Swapping side chains on an antibody against prefoldin subunit alpha

An arginine stood out from one helix of the target, prefoldin subunit alpha from Methanomassiliicoccales, and hydrogen-bonded to the backbone of the starting antibody Fv. The site around it was almost entirely helical. Every structure and binding effect described here was predicted by computation, not measured.

Target: MNEQEIRQAMSTLEVFRAQLESITQNQQLVQMSLEELGRAKETLTQYQKAAEGDELLVPIGGNSFVFAKVASTDKAIVGVGTGISVERSMDDAIKTMDDRAAELIDSMKKLTDRRMMIEEQASTLSQVVERELQALQQYRG

Starting antibody: VH: QVQLVQSGAEVKKPGASVKVSCKASGYNIKSGLMHWVRQAPGQGLEWMGYIFALVGLTKYNEKFKGKATMTSDTSASTAYMELSSLRSDDTAVYYCARDGLPTWTMDYWGQGTTVTVSS VL: DIVMTQSPSTLSASVGDRVTITCKASQSVYNYLAWYQQKPGKAPKLLISDAGTLQSGVPSRFSGSGSGTEFTLTISSLQPDDFATYFCQQNLYAPFTFGQGTKLEIK

The two are predicted to dock like this:
């Protein structure tokens, strides 16, 4: 490779780095959503086991809780996306959480596959650039 | 000015092979990806795969594995796509297309090569 | 494979009209979406990358919007040169699939 080709290859590596940063940000958002759905499912499962009048701790954020009594164990209001929430039976609410999680797991898989494809190309290109730079330095002497 | 100039139209019999060339000028073929896309008569576009010539990496659409072979000759600034065991449903226009950033987006296209497979 | 579905398949319009073409993905492709223009007998031409980034040399009357699963290409005031077939393409995950195309015809 000549010096111009090496500079173009290094520019391509910078493009790959920027793409990897974007993928990482998207993966973080998907992971946060998966954790939220996991917490929601755990809470619904505990409600399903409870009786009316049972005392429980309701998380309010910041590792803080309030005491509450169970008023109903047969229904929940659950999000279905885009800020819309619907009333569902407890069984259907748990299934909604599972279905939403499955979609996010598939999305994570596709983002991971894209990242791996970029990483393979970047790694191979980086090795070529490193060898060419070492050869150029020896030639110049 | 980036240009991709493809080889001329081909008429082939079933069972034959064809090798389409795509000569690049105005940029270094080593600096990006070269995609191949087909368009059957009266139909839409179908991504076939790409070659990253500098590092020798290829990615094929699974539909075309075993059918298409993508290679390059960087000293001649030329990419190649070979189709083997041709059938009548391989009749299409075949495009090469540059991905210069790369971002898996095709910013410059060749003029297309019509491959007709008939007995 | 990610299925890309365009609507309408054919659109008749007059010079000066505002037109909108829709592309739906079978799953989220985030902003990894491109739009191409193809005239009869010619190769496609890239118009828009990353859902909304207009390519150099493309007139400003073209715009793209959307993210996730739904995307639109808008031409604010049709010119005679804009009568062509338009394709969307997702470039998130291989195979990098195209929509079936939208043919924009003179009314």
């Amino acid at each position: 490779m000549n010096e111009q080709e090496i500079r173009q290859a290094m520019s391509t590596l910078e493009v790959f780095r920027a793409q990897l940063e974007s993928i990482t940000q998207n993966q973080q958002l998907v992971q946060m959503s998966l954790e939220e759905l996991g917490r929601a499912k755990e809470t619904l499962t505990q409600y399903q086991k409870a009786a009316e009048g049972d005392e429980l701790l309701v998380p309010i954020g910041g590792n803080s809780f309030v005491f509450a009594k169970v008023a109903s164990t047969d229904k929940a209001i659950v999000g279905v996306g885009t800020g819309i929430s619907v009333e569902r039976s407890m069984d259907d609410a748990i299934k909604t959480m599972d279905d939403r999680a499955a979609e996010l797991i598939d999305s994570m898989k596709k983002l991971t596959d894209r990242r791996m494809m970029i990483e393979e190309q970047a790694s191979t290109l980086s090795q070529v650039v490193e060898r060419e730079l070492q050869a150029l330095q020896q030639y110049r002497g | 000015q980036v240009q991709l100039v493809q080889s001329g139209a081909e008429v082939k019999k079933p069972g034959a092979s064809v090798k389409v060339s795509c000569k690049a000028s105005g940029y270094n073929i080593k600096s990006g990806l070269m995609h191949w896309v087909r368009q059957a008569p009266g139909q839409g576009l179908e991504w076939m795969g790409y070659i990253f010539a500098l590092v020798g990496l290829t990615k094929y659409n699974e539909k075309f594995k075993g059918k298409a072979t993508m290679t390059s000759d960087t000293s001649a600034s030329t990419a190649y796509m070979e189709l083997s065991s041709l059938r009548s449903d391989d009749t299409a226009v075949y495009y090469c297309a540059r991905d210069g950033l790369p971002t898996w987006t095709m910013d410059y296209w060749g003029q297309g090569t019509t491959v007709t497979v008939s007995s | 494979d990610i299925v890309m579905t365009q609507s309408p398949s054919t659109l008749s319009a007059s010079v000066g009209d505002r037109v909108t073409i829709t592309c739906k993905a079978s799953q989220s492709v985030y902003n990894y979406l491109a739009w191409y223009q193809q005239k009869p007998g010619k190769a496609p031409k890239l118009l828009i990358s990353d859902a909304g980034t207009l390519q150099s040399g493309v007139p400003s009357r073209f715009s793209g919007s959307g993210s996730g699963t739904e995307f639109t290409l808008t031409i604010s005031s049709l010119q005679p040169d804009d009568f062509a077939t338009y394709f969307c393409q997702q470039n998130l995950y291989a195979p990098f699939t195209f929509g079936q195309g939208t043919k924009l015809e003179i009314k």

Numbering is sequential along each chain. Antibody residues are marked heavy or light, and unmarked ones, such as that arginine, R114, are the target's. Each variant was built on the running best, initially the starting antibody, and compared with it.

The first swap, heavy L57→H, replaced a CDR-H2 leucine that lay against E120 and Q121. It was predicted to be harmful. No reliable pose emerged, but a polar imidazole may have covered the carbon stems of those side chains less well.

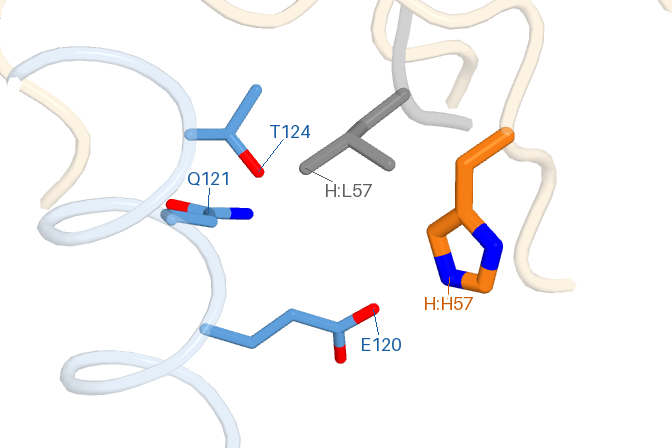
Heavy L57→H is shown with the old side chain in gray, the new one in orange, and target residues E120, Q121 and T124 in blue. These views use one predicted model apiece and draw its polar contacts as dashes; a bond that most other predictions lack is treated as absent in the text.

Heavy L57→D / light Y93→V / light F96→M changed the same leucine and two CDR-L3 rings. The tyrosine had touched K110 and hydrogen-bonded to D113, while the phenylalanine grazed M117. The modelled interaction got weaker, and the pose was uncertain. Aspartate near E120 could have caused repulsion, though no swap was isolated.

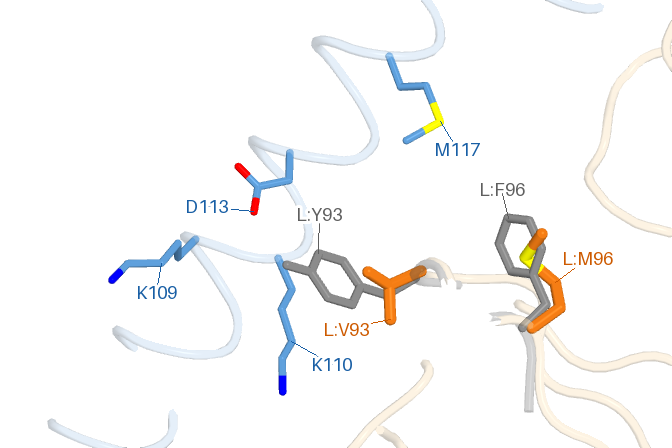
Light Y93→V / light F96→M appear with target residues K110, D113 and M117.

Light Y32→F removed the hydroxyl from a CDR-L1 tyrosine that hydrogen-bonded to S22 and leaned on R114. The predicted effect was negative. A hydroxyl may suit these polar surroundings, but there was no dependable structure to confirm that.

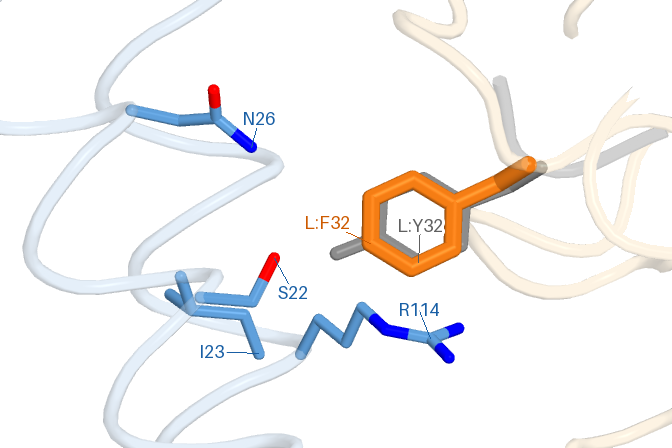
Light Y32→F is drawn beside target residues S22, N26 and R114.

Heavy L54→M / light Y32→E / light L92→D altered that tyrosine, a CDR-H2 leucine touching M1 and L125, and a CDR-L3 leucine whose backbone held R114. The modelled interaction became much weaker, with no clear pose. Acids near an arginine can look attractive, but here they may have cost packing and been difficult to bury.

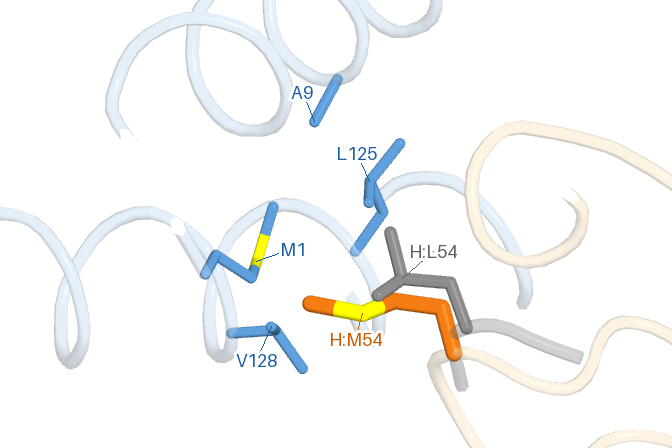
Heavy L54→M is overlaid on the earlier pose near target residues M1, A9 and L125.

Heavy Y50→L replaced a CDR-H2 tyrosine hydrogen-bonded to Q121. The swap was predicted to be harmless, but offered no gain and was not kept. Leucine only brushed M117, and heavy V55 lost contact with L125. The hydrogen bond was apparently dispensable, perhaps because water could satisfy the glutamine instead.

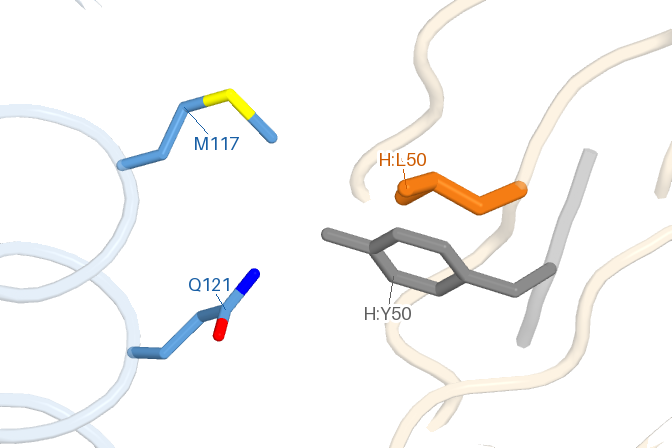
Heavy Y50→L appears with target residues M117 and Q121.

Next came heavy K30→H / heavy K59→A / heavy W104→D. The first lysine had formed a salt bridge with E5, the second had skimmed M117, and the CDR-H3 tryptophan had nestled among Q19, R114, M117 and I118. Together the swaps were predicted to be harmful. The pose was unresolved, leaving both the lost ring and the lost charge pair as plausible causes.

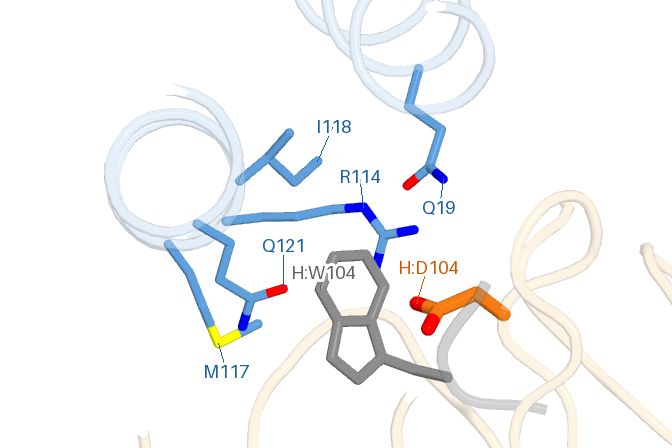
Heavy W104→D is placed on the earlier pose among target residues Q19, R114, M117 and I118.

Heavy L54→I / heavy L101→F / light Y30→D changed the leucine beside M1 and L125, a CDR-H3 leucine just reaching T12 and V15, and a CDR-L1 tyrosine that met N26 and L111 and hydrogen-bonded to S107. The predicted effect was strongly negative. No trustworthy pose resulted, although aspartate seemed a poor partner for nonpolar L111.

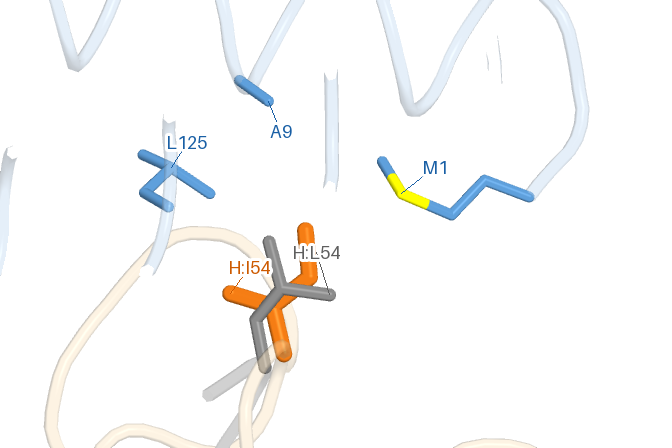
Heavy L54→I is shown near target residues M1, A9 and L125.

Heavy S31→M lengthened a CDR-H1 side chain that had touched only Q8. The modelled interaction got much stronger, and this variant became the running best. Methionine lay along M1, E5, Q8 and A9, probably covering surface that serine was too short to reach. The gain came even though heavy F52 lost contact with F16 and Q121, and light Y32 lost its hydrogen bond to S22.

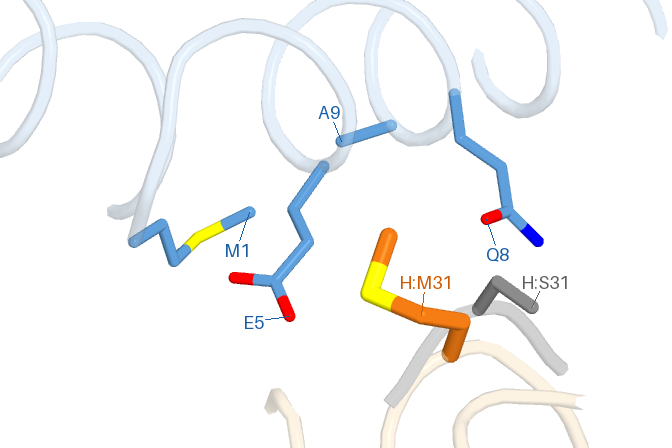
Heavy S31→M is drawn with target residues M1, E5, Q8 and A9.

Heavy M31→T / heavy P102→S / light Y32→W exchanged that methionine, the tyrosine against R114, and a CDR-H3 proline that touched T12 and F16 and bonded to Q19 through its backbone. This combination was predicted to be very harmful. With no settled pose, shorter reach, a looser loop and crowding by tryptophan all remained possible explanations.

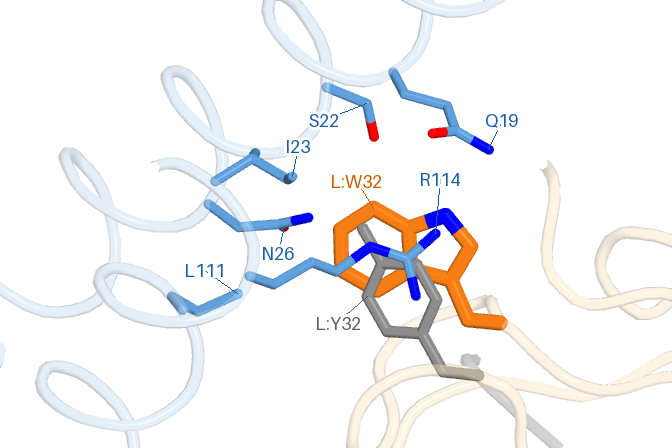
Light Y32→W appears among target residues S22, N26, L111 and R114.

Heavy V55→H replaced a CDR-H2 valine resting on T124 and L125. The modelled interaction weakened sharply. Histidine kept only T124, heavy M31 lost E5 and Q8, and heavy Y50 lost its bond to Q121, although heavy F52 and heavy L101 gained contacts. The polar ring probably fitted poorly beside L125 and shifted the antibody.

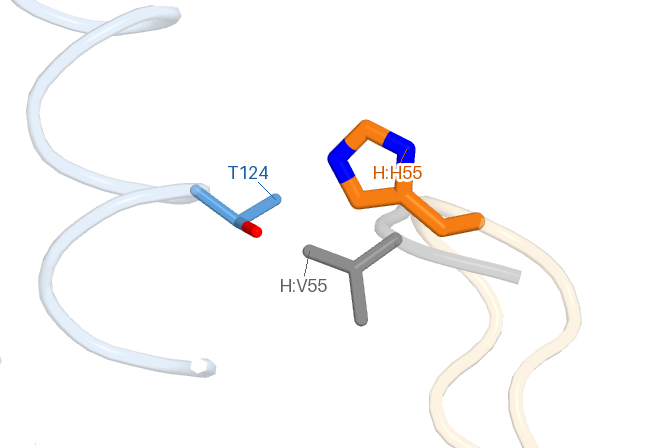
Heavy V55→H is shown by target residue T124, with the old antibody overlaid on the new pose.

Light Y30→N changed a tyrosine that now spanned N26, V30 and L111. A large negative effect was predicted. Asparagine reached only N26, suggesting that the ring mattered for covering the nonpolar V30 and L111.

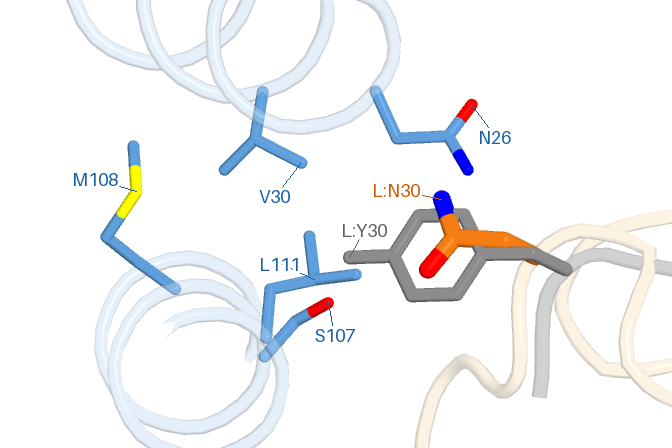
Light Y30→N is drawn near target residues N26, V30, S107 and L111.

Heavy M31→Y put a ring where methionine had followed M1, E5, Q8 and A9. The modelled interaction was far weaker. Tyrosine hydrogen-bonded to E5, and light Y32 gained bonds to S22 and N26, but the A9 contact vanished and heavy L54 left M1. The close fit of a flexible side chain seemed to matter more than added hydrogen bonds.

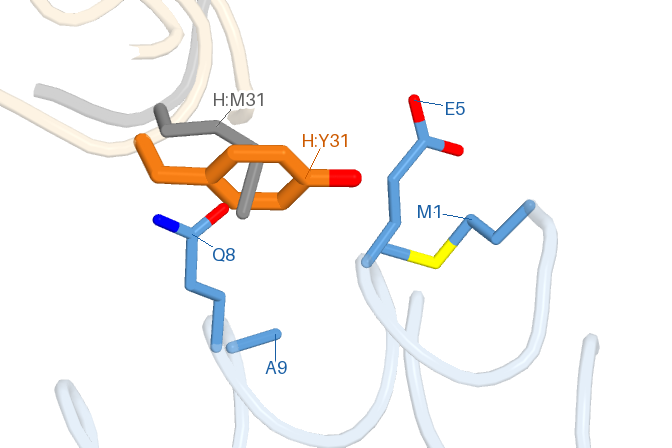
Heavy M31→Y appears beside target residues M1, E5, Q8 and A9.

Heavy Y50→I / heavy L57→R / light F96→L replaced the tyrosine bonded to Q121, the leucine on E120 and Q121, and the phenylalanine now against M117. The predicted effect was neutral, so the running best stayed. Arginine formed a salt bridge with E120, while the other new residues made no lasting contact. Packing gained elsewhere at Q121 and T12 may have helped offset losses at M1 and E5.

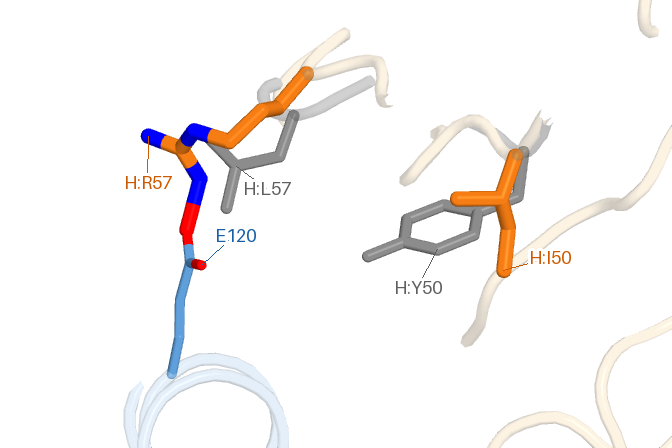
Heavy L57→R / heavy Y50→I are shown with target residue E120, the old antibody overlaid on the new pose.

Heavy M31→S / heavy W104→Y / light Y93→S shrank the methionine at the target's N-terminus, the tryptophan on F16, M117 and I118, and the tyrosine on K110 and D113. The variant was predicted to be highly harmful and gave no reliable pose. Returning to serine presumably surrendered the methionine's gain, but the other swaps could have contributed.

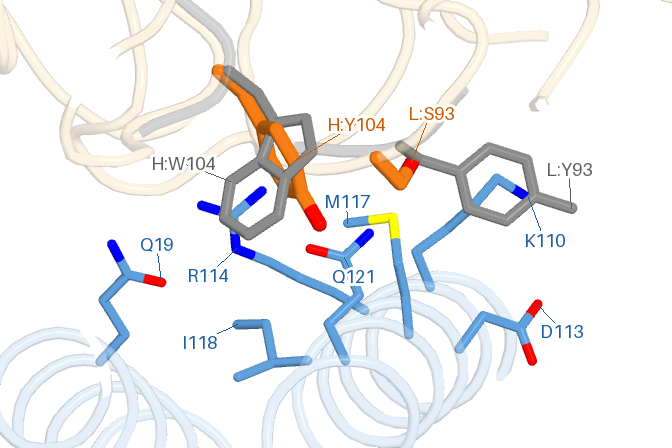
Heavy W104→Y / light Y93→S are laid on the earlier pose near target residues K110, D113, M117 and I118.

Heavy V55→I / heavy L57→Y / light Y93→S changed the valine on T124 and L125, the leucine on E120 and Q121, and the tyrosine on K110 and D113. The predicted effect was positive, and all three swaps entered the running best. Isoleucine added Q121, the new tyrosine kept the leucine's partners, and serine retained only K110. Heavy Y50, heavy F52 and heavy W104 gained packing against Q121, F16 and Q19, respectively. A snugger CDR-H2 was a plausible reason, though no single swap could take the credit.

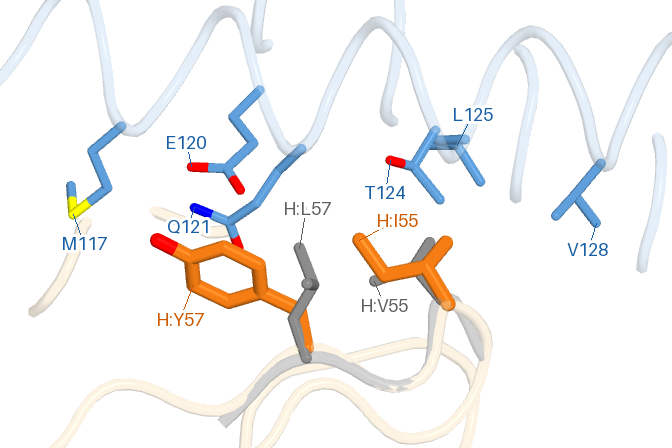
Heavy V55→I / heavy L57→Y appear with target residues E120, Q121, T124 and L125.

Heavy W104→Y, now alone, replaced the tryptophan touching F16, Q19, M117 and I118. The modelled interaction got much weaker. No firm pose was found, but the smaller ring probably could not bridge the two helical stretches as tryptophan had.

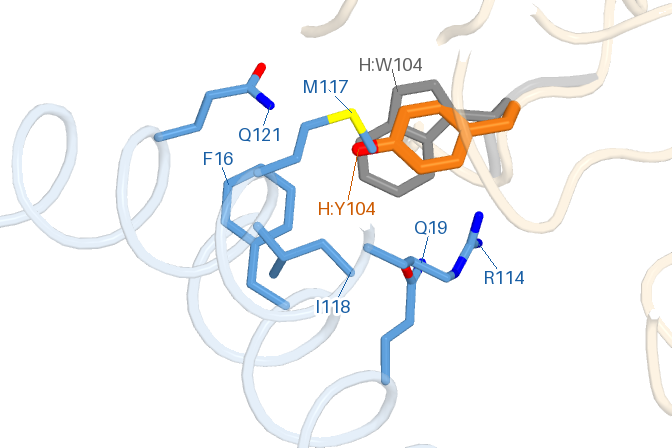
Heavy W104→Y is overlaid on the earlier pose among target residues F16, Q19, M117 and I118.

Heavy I55→W enlarged the residue lying against Q121, T124 and L125. The predicted effect was strongly negative. The pose was uncertain, though the indole may simply have been too bulky so close to the helix.

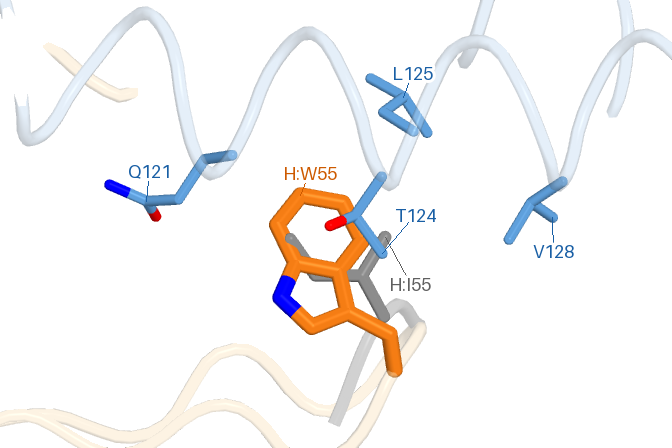
Heavy I55→W is set on the earlier pose beside target residues Q121, T124, L125 and V128.

The best design overall carried heavy S31→M / heavy V55→I / heavy L57→Y / light Y93→S. Its interface was modelled with confidence, and its predicted interaction was far stronger than that of the start.

Final antibody: VH: QVQLVQSGAEVKKPGASVKVSCKASGYNIKMGLMHWVRQAPGQGLEWMGYIFALIGYTKYNEKFKGKATMTSDTSASTAYMELSSLRSDDTAVYYCARDGLPTWTMDYWGQGTTVTVSS VL: DIVMTQSPSTLSASVGDRVTITCKASQSVYNYLAWYQQKPGKAPKLLISDAGTLQSGVPSRFSGSGSGTEFTLTISSLQPDDFATYFCQQNLSAPFTFGQGTKLEIK

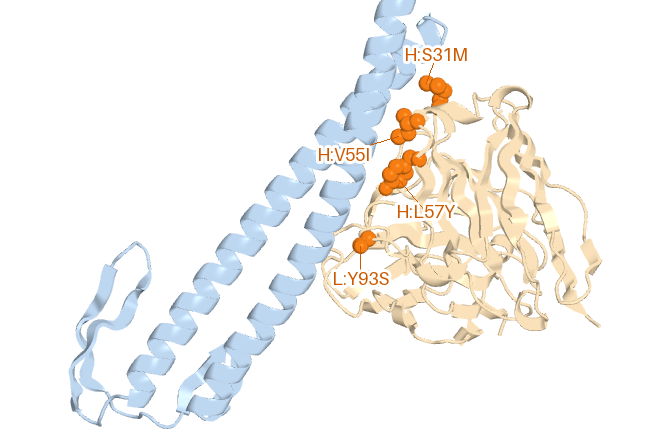
The whole final complex is shown with the target in pale blue, the antibody in pale orange, and side chains that differ from the start as orange spheres.

Against this target, the predictions favored well-fitted packing along the helices. The clearest preferences were flexible methionine at heavy 31 for the surface from M1 to A9, tryptophan at heavy 104 between F16 and I118, and tyrosine at light 30 over V30 and L111. They also favored valine or isoleucine at heavy 55, and tyrosine at light 32 beside R114, which the CDR-L3 backbone held. Heavy 57 accepted leucine or, alongside other swaps, tyrosine or arginine, while heavy 50 and light 93 showed room for change. The predictions went against shrinking heavy W104 or light Y30, putting rings at heavy 31 or heavy 55, and placing histidine at heavy 57. Combinations that introduced acids all fared poorly, and extra hydrogen bonds did not appear to repay lost nonpolar contact.